The site on this HTH domain-containing protein from Bacillales poses a mixed chemical problem. Charged side chains and the exposed backbone of a loop lie beside nonpolar patches on helices and strands, so a nanobody must cover the greasy surface while compensating polar groups for the water it displaces. All the complexes here are modelled, and every outcome is predicted from them rather than measured.

Target sequence: MSKIIFTEFQQKQLEANPNVLKVSDRSITYSPAFKVAAVKENLNGKGPYQIFTEHGFDVSIIGEKKPKQCVKRWRDTFQKYGE

Starting nanobody: EVQLVESGGGVVQPGGSLRLSCAASGFTIDDYKDYWYRQAAGIERELIASISERGNTYYVDSVKGRFTISRDNSENTMYLQMNSLRAEDTGLYYCARIPITEETEESFNEDAGLYWGQGTLVTVSS

Co-folded model of the target and the binder:
């Protein structure tokens, strides 16, 4: 389970990212377009960490394990139901 | 009916300024994120700026310091102030909005909930 609580400054940083729709003190809502792009890039061989950093995320803010957890969950959902 | 309508495009000399407007109507959801994109001939549409529901902004490097995105919620209109225009800024400029709903939060459809205007043309030439 995550113990990361975002400061106001971190929330503002995350909210500026075009791939982020909304941020609370402990959660991020990602745009549908980013989730689809992440899955497609991952299926083409790009790793979760690289995907997130190339899309402007600071992994130290969101958590070192977050990229892998997100991409795995999104990929599993995407492959089961399609886009 | 939901609409986004851009205006303010035109022909301007290098170094000039333009202010684009994007009038939104028909949206019933208060939470949204807004974007400006542009498309030059033969190139895919590119994101140039965004503004969050709380007003946090993003700019691509090529426009940073020259363009300013803003929003007037009382008039349901967002703006793009473009200064120090260059020939490479020529293109069709689109505003876009994504209302933040349970559907958009759960969707894997890249077009889900995303609304586009029709575009306004900006030409920078001497």

Numbering is sequential along each chain, with no antibody scheme. Each candidate is built on the running best, initially the starting nanobody, and changes always name binder residues.

## Candidate 1: I100Y/E105N/S107F

In CDR3, I100 rests against target L21 and K22, while E105 and S107 touch target T29 and P32 respectively, both making backbone hydrogen bonds with target K35. Our calculations indicate that I100Y/E105N/S107F strongly disfavors complex formation. No reliable pose emerges, so crowding by the two new rings is only a guess.

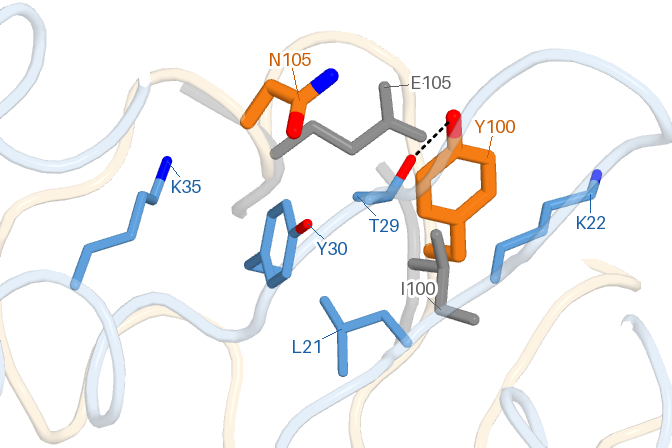
I100Y/E105N near target L21, K22, T29 and K35, with old side chains gray, new ones orange and target residues blue. These views use one predicted model apiece and draw its polar contacts as dashes; the text follows the consensus of the predictions, so the two can differ.

## Candidate 2: Y35L/R54L

Y35 in CDR1 lies against target P18 and hydrogen-bonds to its backbone; R54 in CDR2 forms a salt bridge with target E15 and a hydrogen bond with target Q11. With Y35L/R54L, the binder is predicted to fall far short of the running best. Its placement is uncertain, but leucine can supply none of those polar bonds, which probably matters.

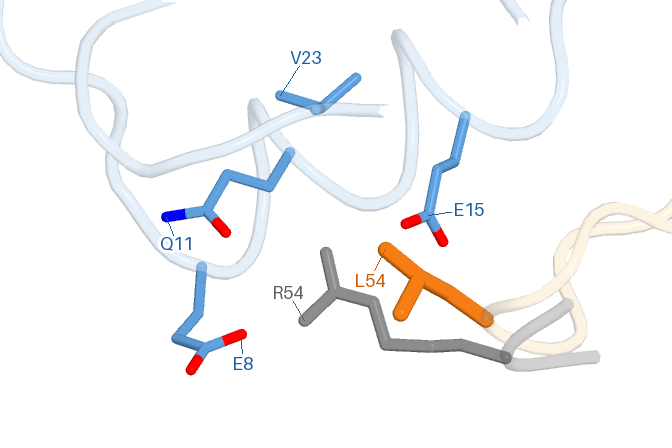
R54L laid onto the earlier pose, near target Q11 and E15.

## Candidate 3: K33F/R54Y/T104Y

K33 in CDR1 hydrogen-bonds to the backbone of target E15, N17 and V20. Binder R54 pairs with target E15, and T104 in CDR3 grazes target L21 and P32. Against the running best, K33F/R54Y/T104Y loses heavily on predicted affinity, with no dependable pose. Lysine's ammonium group suits a cluster of backbone carbonyls as phenylalanine cannot, though the other changes may contribute.

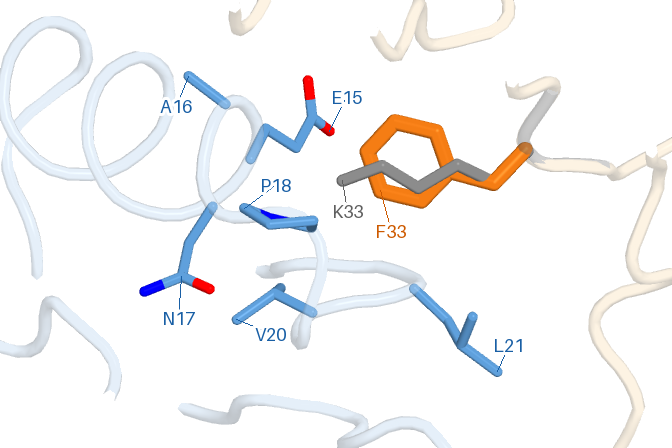
K33F laid onto the earlier pose, beside target E15, N17 and V20.

## Candidate 4: S50E/T104V/S107R

S50 in CDR2 brushes target A16 and P18, while binder T104 skims target P32 and binder S107 sits against it. With S50E/T104V/S107R, the binder is expected to hold the target far less firmly. The model cannot place it convincingly. Perhaps long charged side chains fit poorly where serines sat, particularly an arginine near target K35.

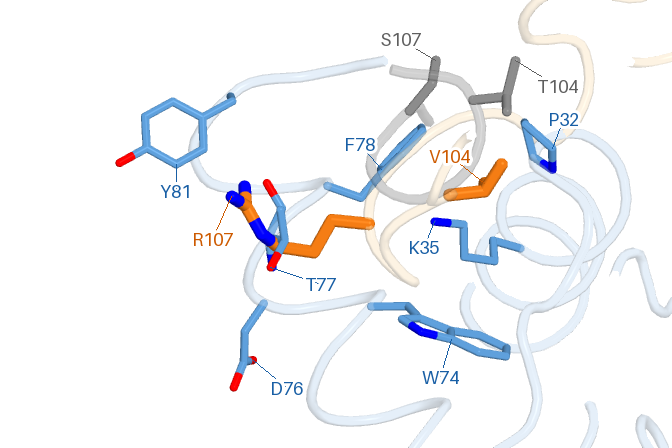
S107R/T104V overlaid on the earlier pose, near target P32, K35 and W74.

## Candidate 5: K33M/R54V

Binder K33 bonds to the target's loop backbone, and binder R54 pairs with target E15. The K33M/R54V binder is a much weaker predicted hit than the running best. Its contacts are unresolved. Methionine approximates lysine's shape, so the loss of charge and hydrogen-bond donors at both positions is a plausible cause.

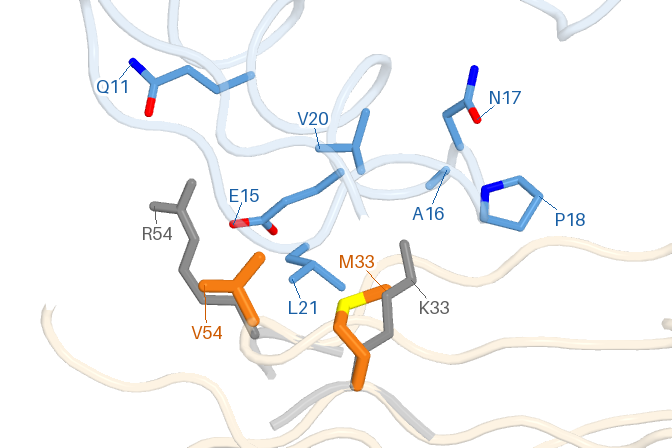
K33M/R54V overlaid on the earlier pose, near target Q11, E15, N17 and V20.

## Candidate 6: N56R/I100F/T104L

N56 in CDR2 lies along target K12, E15 and A16, hydrogen-bonding to that glutamate. Binder I100 covers target L21 and K22, and binder T104 makes only glancing contact. Our calculations indicate that N56R/I100F/T104L disfavors complex formation.

Binder F100 keeps the same partners, and L104 settles against target L21 and P32, adding a backbone hydrogen bond with target K35. However, binder R56 loses the bond to target E15 and brings positive charge near target K12, while binder R54 lets go of target Q11. These polar costs may outweigh the added packing.

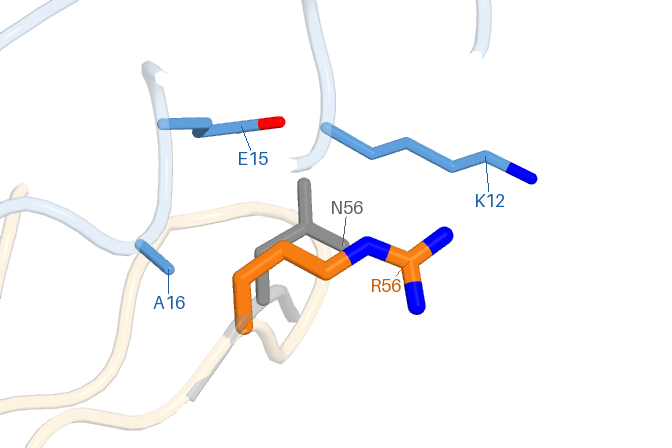
N56R beside target K12, E15 and A16.

## Candidate 7: I98L/S107T/F108V

In CDR3, I98 touches target L21 and P32, S107 meets the same proline, and F108 nestles among target K35, W74 and T77. The I98L/S107T/F108V binder is predicted to underperform the running best by a wide margin. No trustworthy pose results. Valine probably cannot fill the ring's space, although the two subtler changes could also disturb the fit.

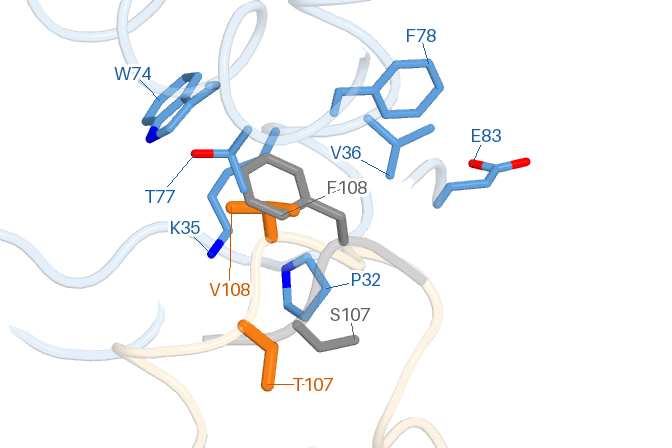
F108V/S107T laid onto the earlier pose, near target P32, K35, W74 and T77.

## Candidate 8: K33I/N56Y/F108Y

Binder K33 engages the target's loop backbone, N56 bonds to target E15, and F108 contacts target W74. Against the running best, K33I/N56Y/F108Y loses badly on computed affinity. Its geometry is unsettled; isoleucine's inability to replace lysine's hydrogen bonds is one likely cost, and neither tyrosine can be judged separately.

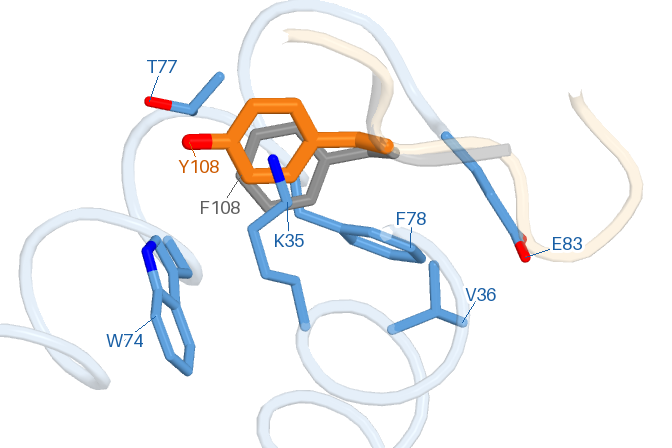
F108Y among target K35, V36, W74, T77 and F78.

## Candidate 9: D31E/E105V

D31 in CDR1 forms a salt bridge with target K22, and binder E105 leans on target T29. With D31E/E105V, the binder is predicted to hold the target more firmly, and it becomes the running best.

Binder E31 keeps the salt bridge, while V105 keeps both the contact with target T29 and the backbone bond with target K35. These unchanged partners do not explain the gain. Valine may be cheaper to bury than a carboxylate, or the longer acid may reach its lysine more comfortably. Both changes carry forward.

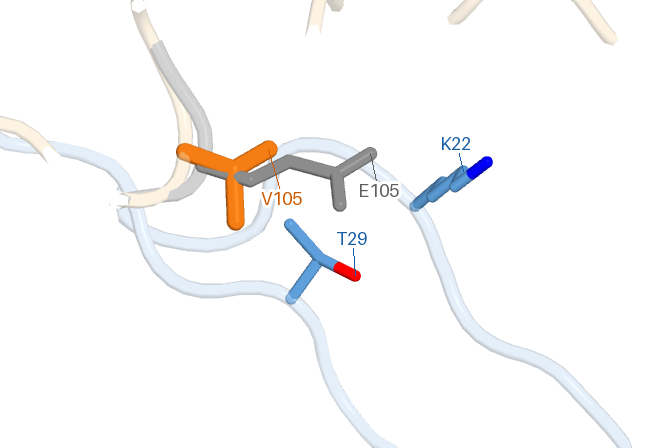
E105V with target K22 and T29.

## Candidate 10: S50Y/Y58R

In CDR2, S50 just reaches target A16 and P18, and Y58 rests on that proline. The S50Y/Y58R binder is a far weaker predicted hit than the running best, and has no well-defined pose. Aromatic faces pack well against proline, so removing one while forcing bulk into a serine's place could spoil this patch.

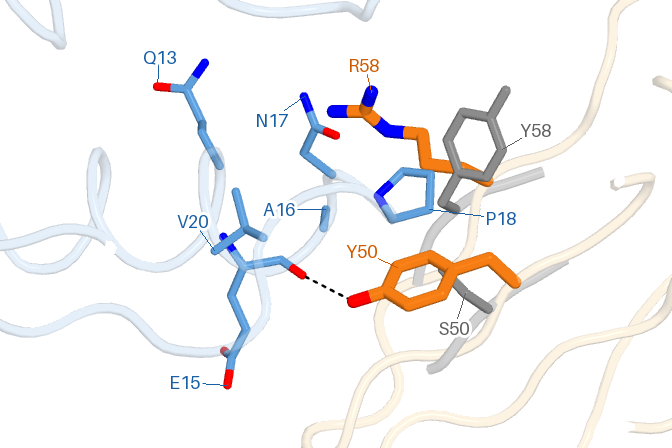
S50Y/Y58R around target A16, N17 and P18.

## Candidate 11: E31T/Y35S

Binder E31 pairs with target K22, and binder Y35 both touches and hydrogen-bonds to target P18. Our calculations indicate that E31T/Y35S strongly disfavors complex formation. Neither new residue keeps a consistent contact, and binder K33 loses its bond to the backbone of target E15. The shorter side chains apparently fail to reach, loosening their neighbours too.

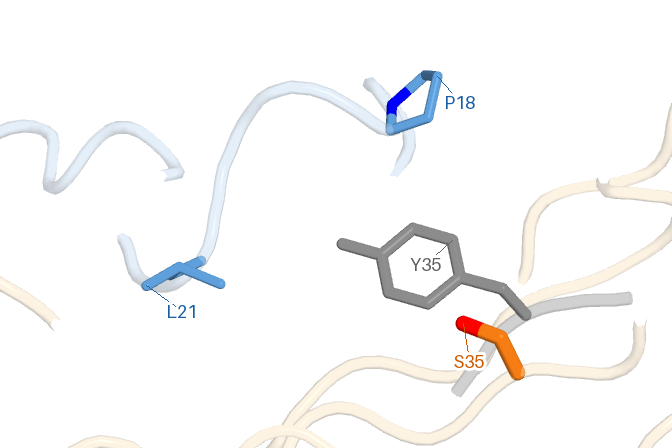
Y35S with target P18 and L21.

## Candidate 12: K33L/R54N

Binder K33 donates hydrogen bonds to the backbone of target E15, N17 and V20, while binder R54 meets that glutamate's side chain. With K33L/R54N, the binder is predicted to perform far below the running best. No clear pose is found. Asparagine is polar, but both positive charges are gone, and this surface seems to want at least one.

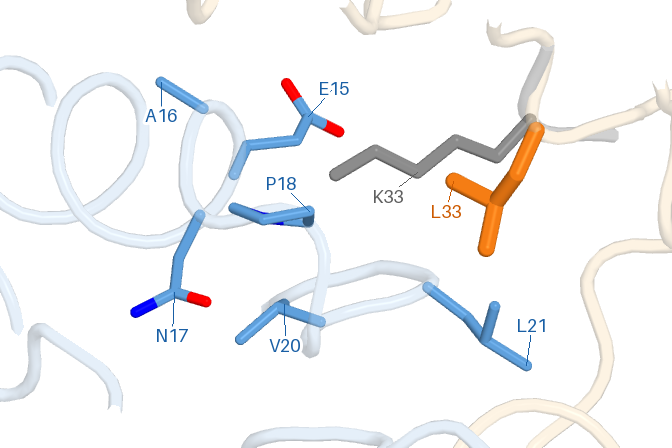
K33L superimposed on the earlier pose, beside target E15, N17 and V20.

## Candidate 13: E31M/K33G

In CDR1, E31 bridges to target K22 and K33 bonds to the target's loop backbone. Against the running best, E31M/K33G loses greatly on predicted affinity. The complex is poorly defined, and neither replacement could make those side-chain bonds. Binder R54 is retained this time, suggesting that it cannot make up for losing the CDR1 pair.

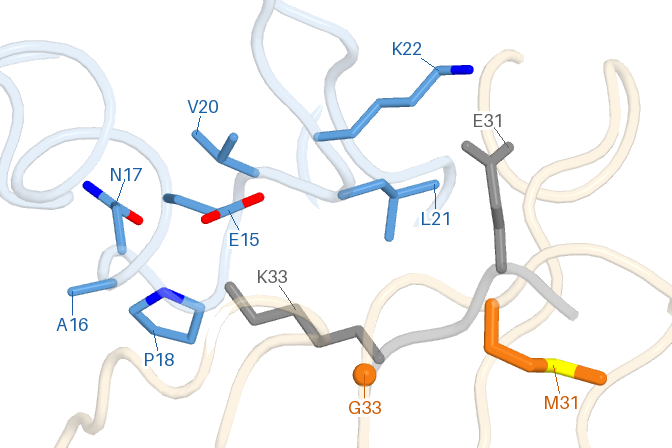
K33G/E31M superimposed on the earlier pose, near target E15, N17, V20 and K22.

## Candidate 14: S107T/E110Y

In CDR3, S107 touches target P32 and makes a backbone bond with target K35, while E110 lies against target A33 and V36. With S107T/E110Y, the binder is expected to hold the target less firmly. Binder T107 now only grazes target K35, and Y110 scarcely reaches target V36 and K40. Added branching and bulk may lift the loop off this helix.

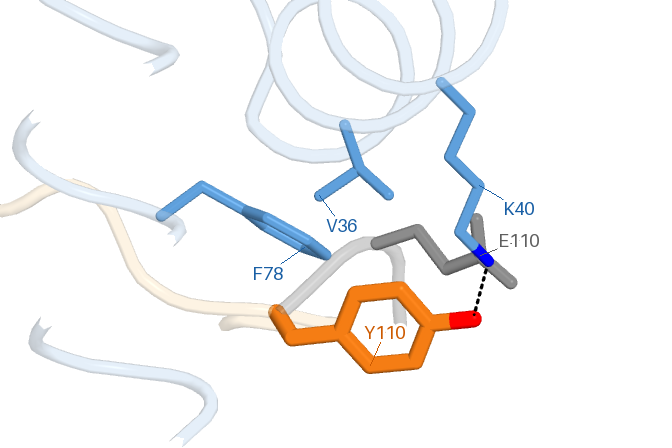
E110Y near target V36, K40 and F78, with the old binder laid onto the new pose.

## Candidate 15: S52Y/R54Y/Y58V

In CDR2, S52 and R54 both contact target E15, and Y58 covers target P18. The S52Y/R54Y/Y58V binder is computed to be a much weaker hit than the running best. Without a credible pose, I can only infer that it suffers from a lost salt bridge, crowding around the glutamate or thinner cover on the proline.

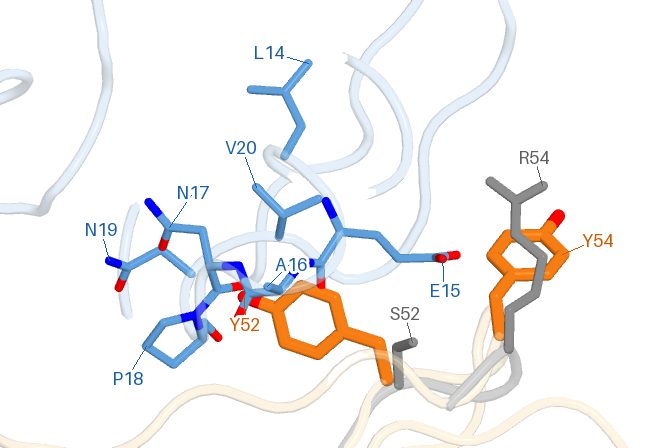
S52Y/R54Y laid onto the earlier pose, near target E15, A16 and P18.

## Candidate 16: S50I/F108E/N109V

In the running best, F108 sits among target K35, V36, W74, T77 and F78. Its neighbour N109 brushes target P32 and V36, and binder S50 skims target A16 and P18. Our calculations indicate that S50I/F108E/N109V greatly disfavors complex formation. The new contacts cannot be assigned, but burying a carboxylate in that largely nonpolar pocket would probably be costly.

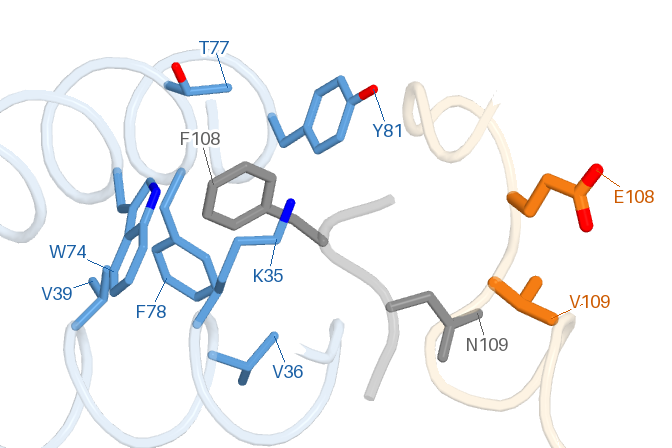
F108E/N109V overlaid on the earlier pose, near target V36, W74 and F78.

## Candidate 17: Y35N/E110V

Binder Y35 engages target P18, and binder E110 lies along target A33 and V36. The Y35N/E110V binder is predicted to trail the running best by a long way, with no secure placement. Asparagine can donate a hydrogen bond but lacks tyrosine's reach and ring, and valine may also be too short for its patch.

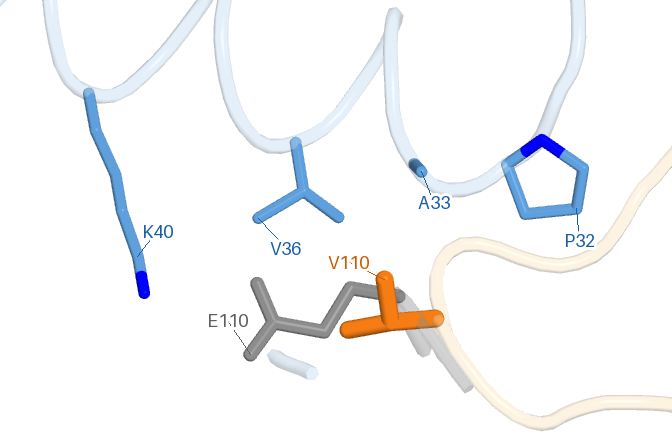
E110V near target P32, A33, V36 and K40.

## Candidate 18: S52Y/I100V

Binder S52 tucks against target E15, and binder I100 contacts target L21 and K22. Against the running best, S52Y/I100V loses substantially on modelled affinity. No convincing arrangement emerges. Tyrosine may be too large here, as candidate 15 also suggests, though trimming the isoleucine could cost packing as well.

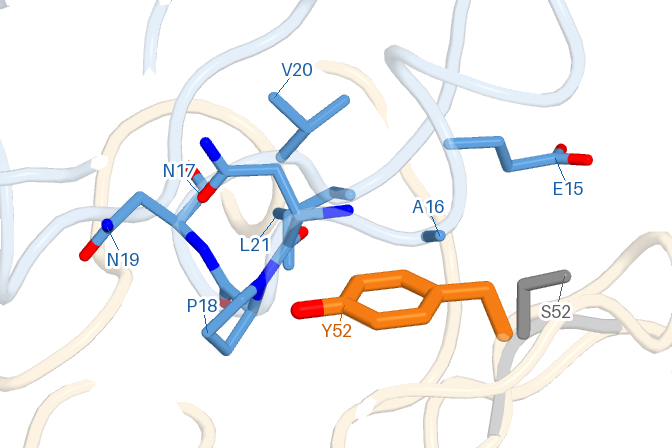
S52Y laid onto the earlier pose, near target E15, A16 and N17.

## Candidate 19: E31D/Y58W/P99V

Binder E31 pairs with target K22, Y58 rests on target P18, and P99 in CDR3 has no persistent target contact. With E31D/Y58W/P99V, the binder is predicted to hold the target more firmly, and it becomes the running best.

The restored binder D31 keeps the salt bridge, W58 stays on target P18, and V99 still makes no lasting contact. The broader indole may cover the proline better, or replacing binder P99 may let CDR3 settle differently; the effects cannot be separated.

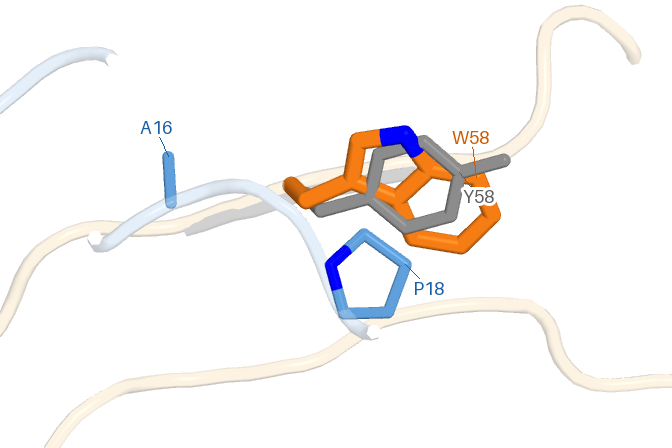
Y58W beside target A16 and P18.

## The resulting design

Candidate 19 is the overall best. It differs from the start by Y58W/P99V/E105V and ranks far above it in predicted binding.

Final sequence: EVQLVESGGGVVQPGGSLRLSCAASGFTIDDYKDYWYRQAAGIERELIASISERGNTWYVDSVKGRFTISRDNSENTMYLQMNSLRAEDTGLYYCARIVITEETVESFNEDAGLYWGQGTLVTVSS

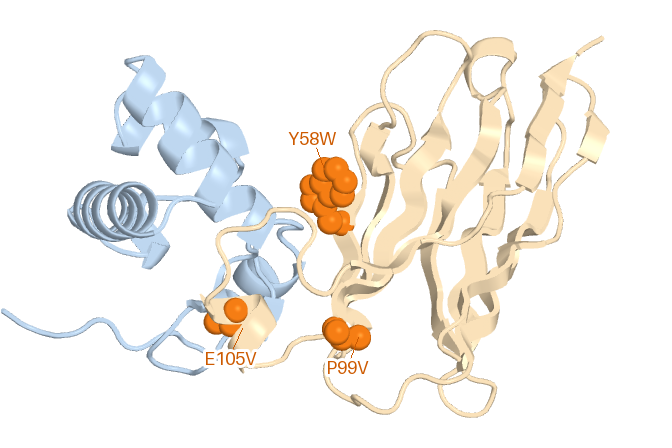
The whole final complex, with the target pale blue, the binder pale orange and side chains that differ from the start as orange spheres.

## What this target wants

Every candidate combines changes, so preferences at single positions remain inferences. On the polar side, the predictions favor a binder with lysine at 33 for the backbone of target E15, N17 and V20, and with arginine at 54 and asparagine at 56 for target E15. An acid at 31, either aspartate or glutamate, serves target K22. Around target P18 they favor aromatics: tyrosine at binder 35 and tryptophan at 58, the latter alongside valine at 99.

In CDR3, they favor isoleucines at 98 and 100 over target L21, valine at 105 against target T29, and phenylalanine at 108 in the pocket by target W74 and F78. Binder 105 and 107 keep their backbone bonds with target K35, and E110 stays against target A33 and V36.

The predictions argue against enlarging the binder's serines at 50, 52 and 107, shrinking its aromatic contacts, placing positive charge beside target K12, or trading its charged hydrogen-bond donors for neutral side chains.